Researcher: The target is an acyl carrier protein from Hyphomicrobiales.

Target sequence: MNFADYLEQVCAAIAVLWPTRRGVTPERFICFGADSLGVDGDDAVDLLMHLRKRFGTSFEQFPYDRYFGPEAGPPLGFLWKWLTGRPLEKLTVRDLARYMWNERQSLGH

Starting minibinder: RLRDRLRAEARPGPRRRYRIRVRGPLSAELMRYFVRETAPDYEVPMSVRRDGRTYEIELDGSEEVAEDVVFLLYAFFNRVIGRPPESVTLERL

A model of the two together, with the target as the first chain:
């Protein structure tokens, strides 16, 4: 299986949980970005758990705070991140699939 | 329908006791918050205590539930602290 086939499977898996009028394509942003899927911090945990169970990716090193921002939760974590003031980075479906592919390749050795 | 099939595939095995040991830059308050937000979703007994620089989570459930809790710990650390825990171990008691 090559990356292009893997990416297609990841797109399909995301579409099961996030029905969208414009489809789930490799170029769509997950959370922050123009015309994103709108997957916020709480939904991100559900999405990544679904992908973990389907594809085996652990996400242990995945940088949640870079892409999804704080969830509504304990005030210390949220306040600290707000005070450090870093803007969210964009993450496409392709970027996420690439992360998953790279983790898969390192574990397959 | 697909969701129903996924739940059926995820049905828990026999109920066991598990211990998860977590080391990292957290407070007892954050760990208690984590347990309070997680235990109801799985409907299992779950507790946390501090042992030095390590936090111990004990739960009664299936291995799949215990593995899900480990995943949620990594997600919690990465969202709250911005990096994974120093170590996480899962042990069946």

Modeller: All structures and binding effects here are model predictions, so experimental measurements could differ.

Researcher: What does Tyr74Ala do in the binder's third helix?

Modeller: It comes out behind the starting design in the prediction. Tyr74 rests against the target's Glu60, and with alanine there is no reliable binding pose. A methyl group is probably too short to replace the ring.

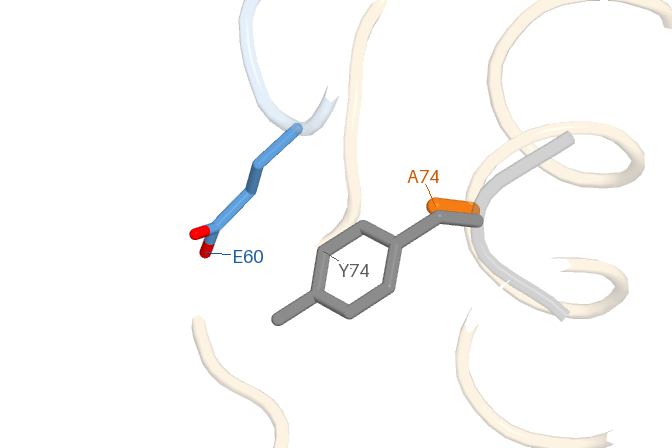
Tyr74Ala beside Glu60, with the old side chain gray, the new one orange and target residues blue. In every panel, a dashed line is a polar contact in that particular model; the text follows the consensus of the predictions, so the two can differ.

Researcher: And Tyr74His, which keeps a ring?

Modeller: That is predicted to be deleterious too, with an uncertain pose. Histidine is smaller and more polar, so the surface at target Glu60 may need tyrosine's size or hydroxyl.

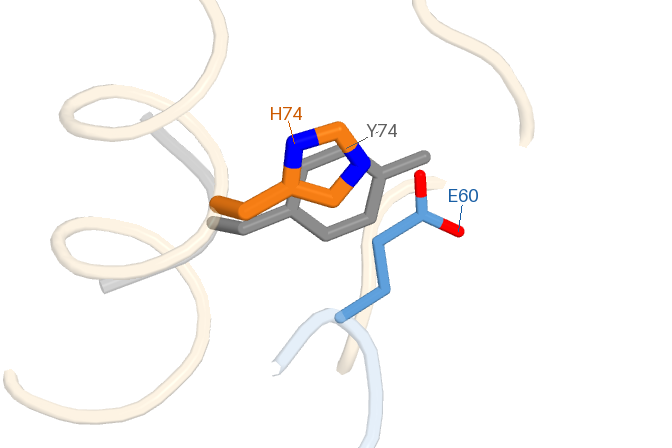
Tyr74His beside target Glu60.

Researcher: What about Arg79Thr, further along that helix?

Modeller: It falls far behind in the prediction. Arg79 lies against the target's Val45, Tyr64 and Glu71, forming a salt bridge with the glutamate. Threonine has neither that reach nor that charge, which may explain why no convincing complex emerges.

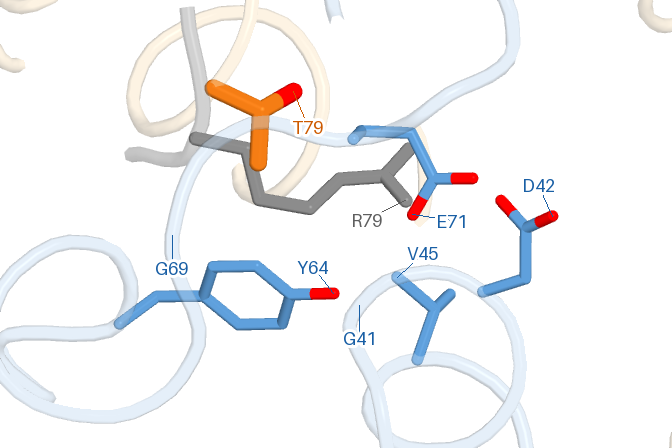
Arg79Thr near target Val45, Tyr64 and Glu71.

Researcher: How does Gly82Thr fare in the following loop?

Modeller: It is predicted to be deleterious. Gly82 only grazes target Asp65, so contacts hardly explain why the pose becomes uncertain. The loop may need a backbone shape that glycine adopts easily.

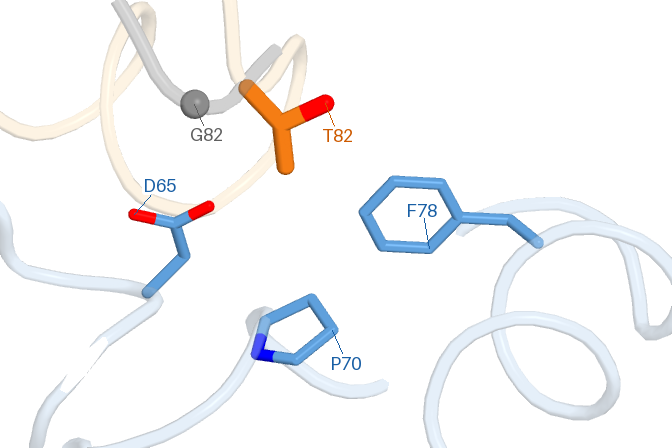
Gly82Thr near target Asp65 and Pro70.

Researcher: And Ala75Ile, back in the third helix?

Modeller: It comes out ahead in the prediction and becomes the parent. Both residues touch target Tyr64, but isoleucine's larger hydrophobic surface probably fits the ring better. The gain comes although binder Asn78 loses its hydrogen bond to target Glu60's backbone, and binder Arg79 leaves target Val45.

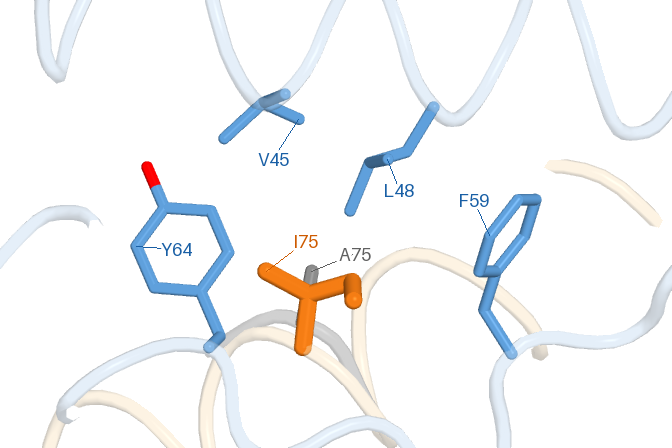
Ala75Ile among target Val45, Leu48, Phe59 and Tyr64.

Researcher: What happens with Phe71Gln on this parent?

Modeller: The substitution is predicted to be strongly deleterious. Binder Phe71 nestles among the target's Leu48, Met49, Arg52 and Phe59. Polar glutamine is presumably a poor match for this mostly greasy patch, and no dependable pose remains.

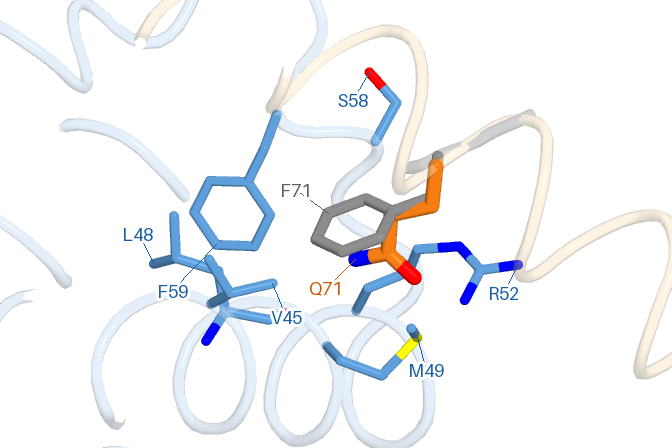
Phe71Gln laid onto the parent's pose, near target Leu48, Met49, Arg52 and Phe59.

Researcher: And Glu67Tyr, a helical turn earlier?

Modeller: It lands far behind in the prediction, without a trustworthy pose. Glu67 hydrogen-bonds to target Arg52 through backbone, which tyrosine could in principle preserve. The cause is unclear, though added bulk or lost negative charge near the arginine could matter.

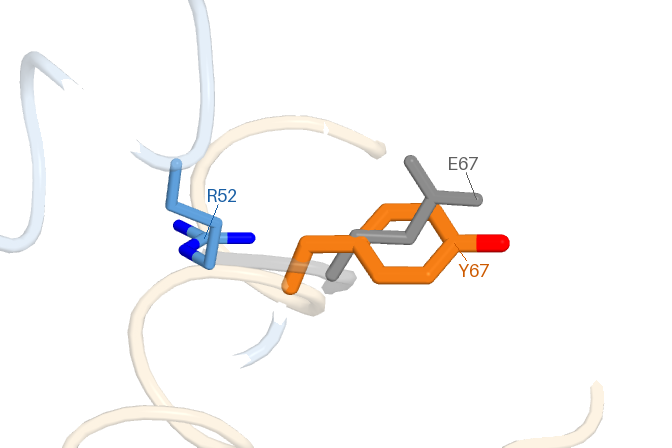
Glu67Tyr beside target Arg52.

Researcher: What about its neighbour, with Asp68Tyr?

Modeller: This is also predicted to be strongly deleterious. Asp68 touches target Met49 and forms salt bridges with target Arg52 and Lys53. Neutral, bulky tyrosine cannot supply that charge pairing, a likely reason the placement becomes uncertain.

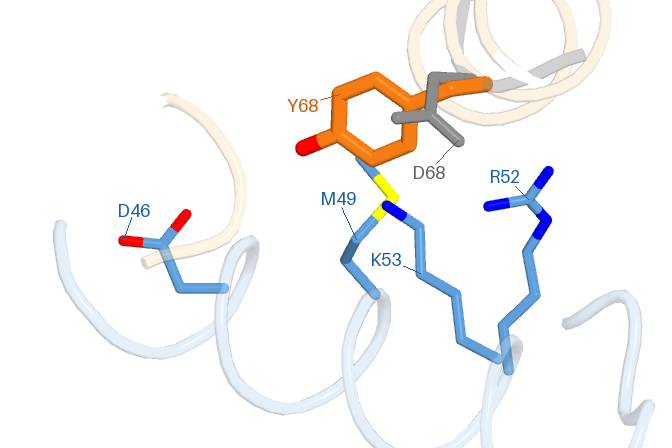
Asp68Tyr laid onto the parent's pose, near target Met49, Arg52 and Lys53.

Researcher: How does Asn78Arg do, near the end of that helix?

Modeller: It comes out far ahead in the prediction and is carried forward. In the parent, Asn78 hydrogen-bonds to the backbone of target Phe62, Tyr64 and Asp65, and touches Pro63 and Tyr64. Arginine keeps the Phe62 bond and Tyr64 packing, and adds a salt bridge to Asp65. That charge pairing seems to outweigh the contacts given up.

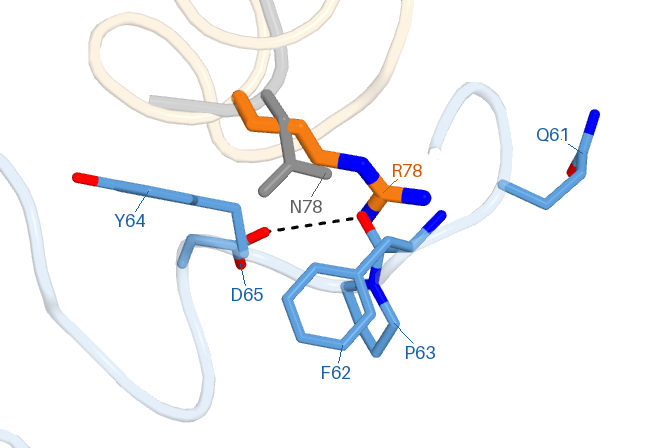
Asn78Arg beside target Phe62, Pro63, Tyr64 and Asp65.

Researcher: With Arg78 in place, what does Arg79Ala do?

Modeller: It is predicted to be deleterious. Arg79 now pairs with target Asp42 and Glu71 and lies against Tyr64. Alanine loses these contacts and merely brushes target Leu79 and Trp82, so the neighbouring arginine apparently cannot stand in.

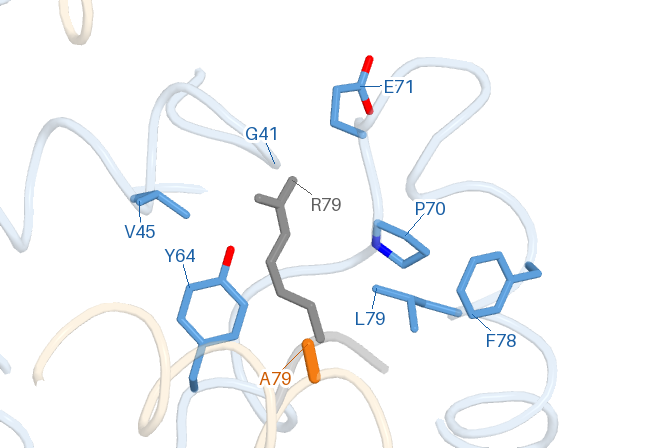
Arg79Ala near target Tyr64, Glu71 and Leu79.

Researcher: And Ile81Trp, at the helix's end?

Modeller: It is predicted to be neutral, so the parent stays. Neither side chain makes lasting contact with the target, and the extra bulk seems to go unused.

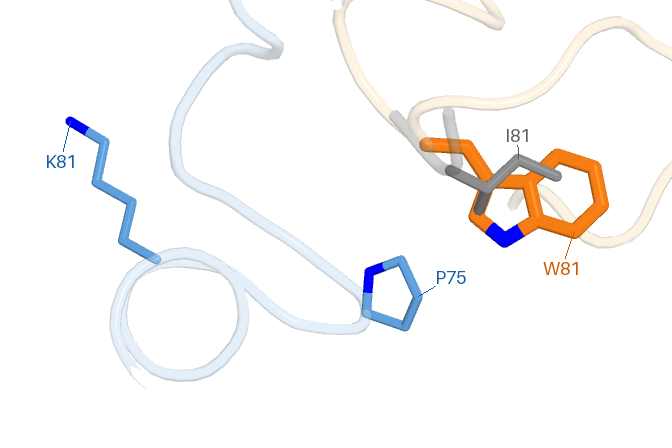
Ile81Trp with target Pro75 and Lys81.

Researcher: What about Arg5Lys in the binder's first helix?

Modeller: It comes out level with the parent in the prediction. The positive charge is conserved, and neither residue engages the target consistently.

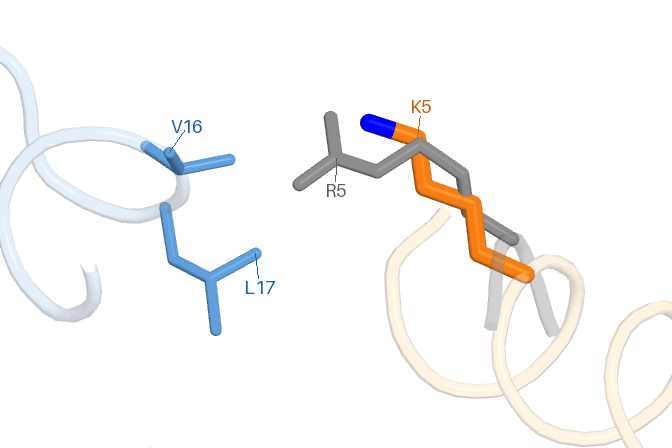
Arg5Lys with target Val16 and Leu17.

Researcher: How does Arg79His compare?

Modeller: It falls far behind in the prediction. Histidine touches target Tyr64 and Pro70 but loses the salt bridges to Asp42 and Glu71. Binder Arg78 also loses its bond to target Phe62's backbone, while binder Leu2 gains contact with target Trp18. Together with threonine and alanine, this suggests position 79 needs both length and positive charge.

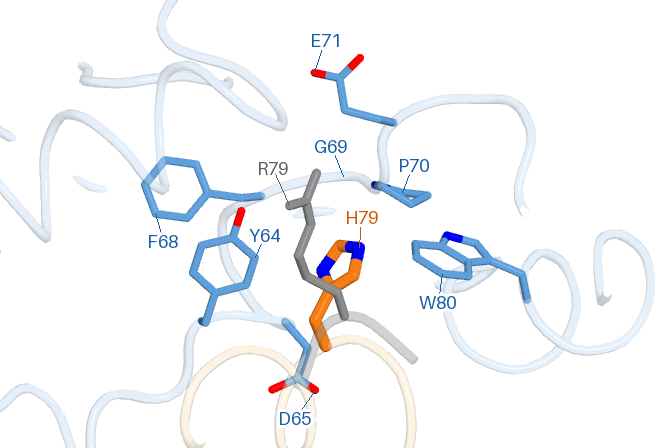
Arg79His near target Tyr64, Pro70 and Glu71.

Researcher: And Phe71Val, which stays hydrophobic?

Modeller: It is predicted to be strongly deleterious, with no reliable pose. Valine probably cannot span target Leu48, Met49, Arg52 and Phe59 as the ring does. Given the glutamine result, size and shape appear to matter along with hydrophobicity.

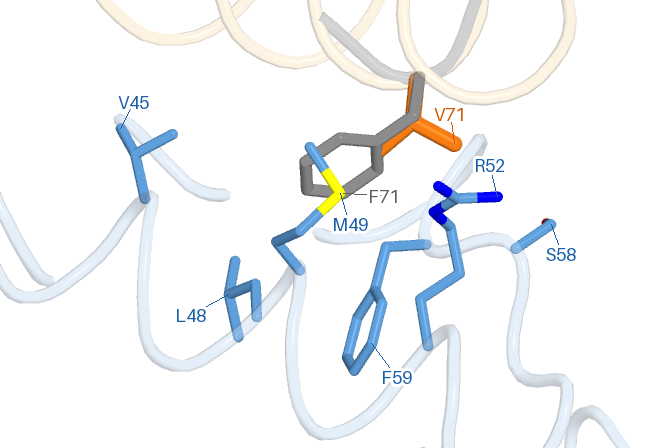
Phe71Val laid onto the parent's pose, near target Leu48, Met49, Arg52 and Phe59.

Researcher: What does Ile81Tyr do?

Modeller: The prediction is neutral, and Ile81 stays. Like isoleucine and tryptophan, tyrosine finds no stable partner on the target.

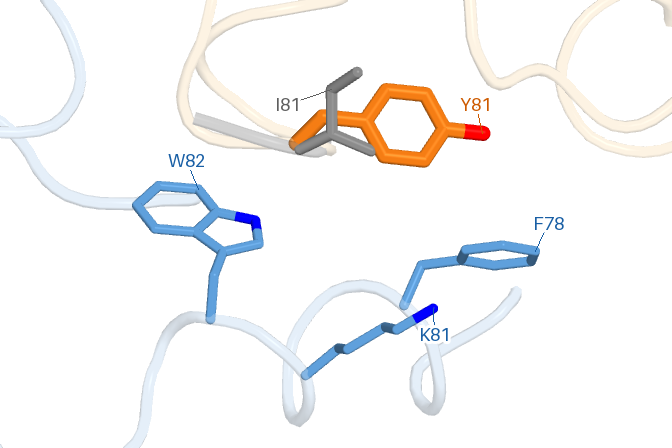
Ile81Tyr with target Phe78, Lys81 and Trp82.

Researcher: And Glu37Arg, in the binder's second helix?

Modeller: It is predicted to be beneficial and is kept. Glu37 has no persistent target contact, whereas arginine forms salt bridges with target Asp42 and Glu71. Reversing the charge plausibly turns repulsion into attraction. Binder Tyr33 also gains a hydrogen bond to target Glu71, and binder Leu30 and Val80 settle against target Leu76.

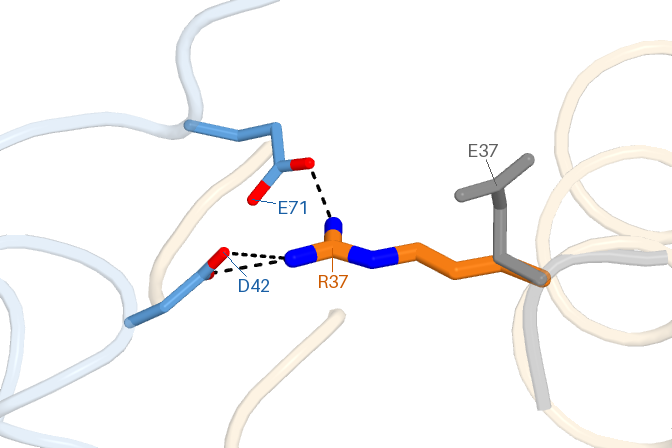
Glu37Arg beside target Asp42 and Glu71.

Researcher: Which design is best overall?

Modeller: The one combining Ala75Ile, Asn78Arg and Glu37Arg. It comes out far ahead of the start in the prediction, with a confidently modelled interface.

Final sequence: RLRDRLRAEARPGPRRRYRIRVRGPLSAELMRYFVRRTAPDYEVPMSVRRDGRTYEIELDGSEEVAEDVVFLLYIFFRRVIGRPPESVTLERL

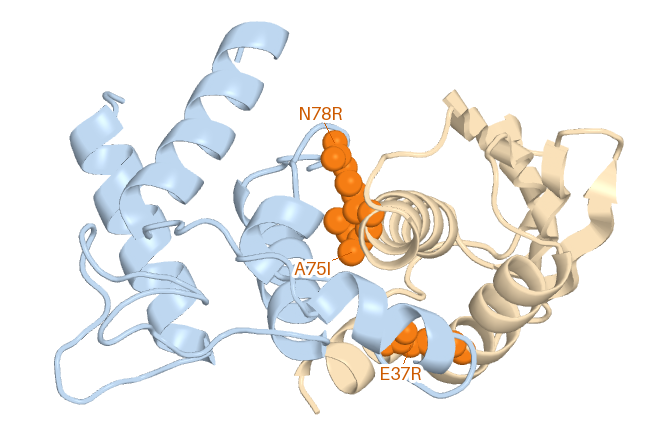
The final complex, with the target pale blue, the binder pale orange and side chains that differ from the start as orange spheres.

Researcher: What does this target want from a binder?

Modeller: The predictions favor a helix that pairs hydrophobic packing with matched charges. At its centre, they favor a large aromatic at binder position 71 against target Leu48, Met49 and Phe59, tyrosine at 74 against target Glu60, and a hydrophobic side chain such as isoleucine at 75 against target Tyr64.

On one side, the target's Arg52 and Lys53 suit acidic residues, notably binder Asp68. On the other, its Asp42, Asp65 and Glu71 suit long, positive side chains, supplied by binder Arg37, Arg78 and Arg79.

The predictions argue against shrinking binder Phe71, Tyr74 or Arg79, putting tyrosine at 67 or 68, or replacing Gly82 with threonine. Larger rings at 81 and lysine at 5 bring no expected gain in binding.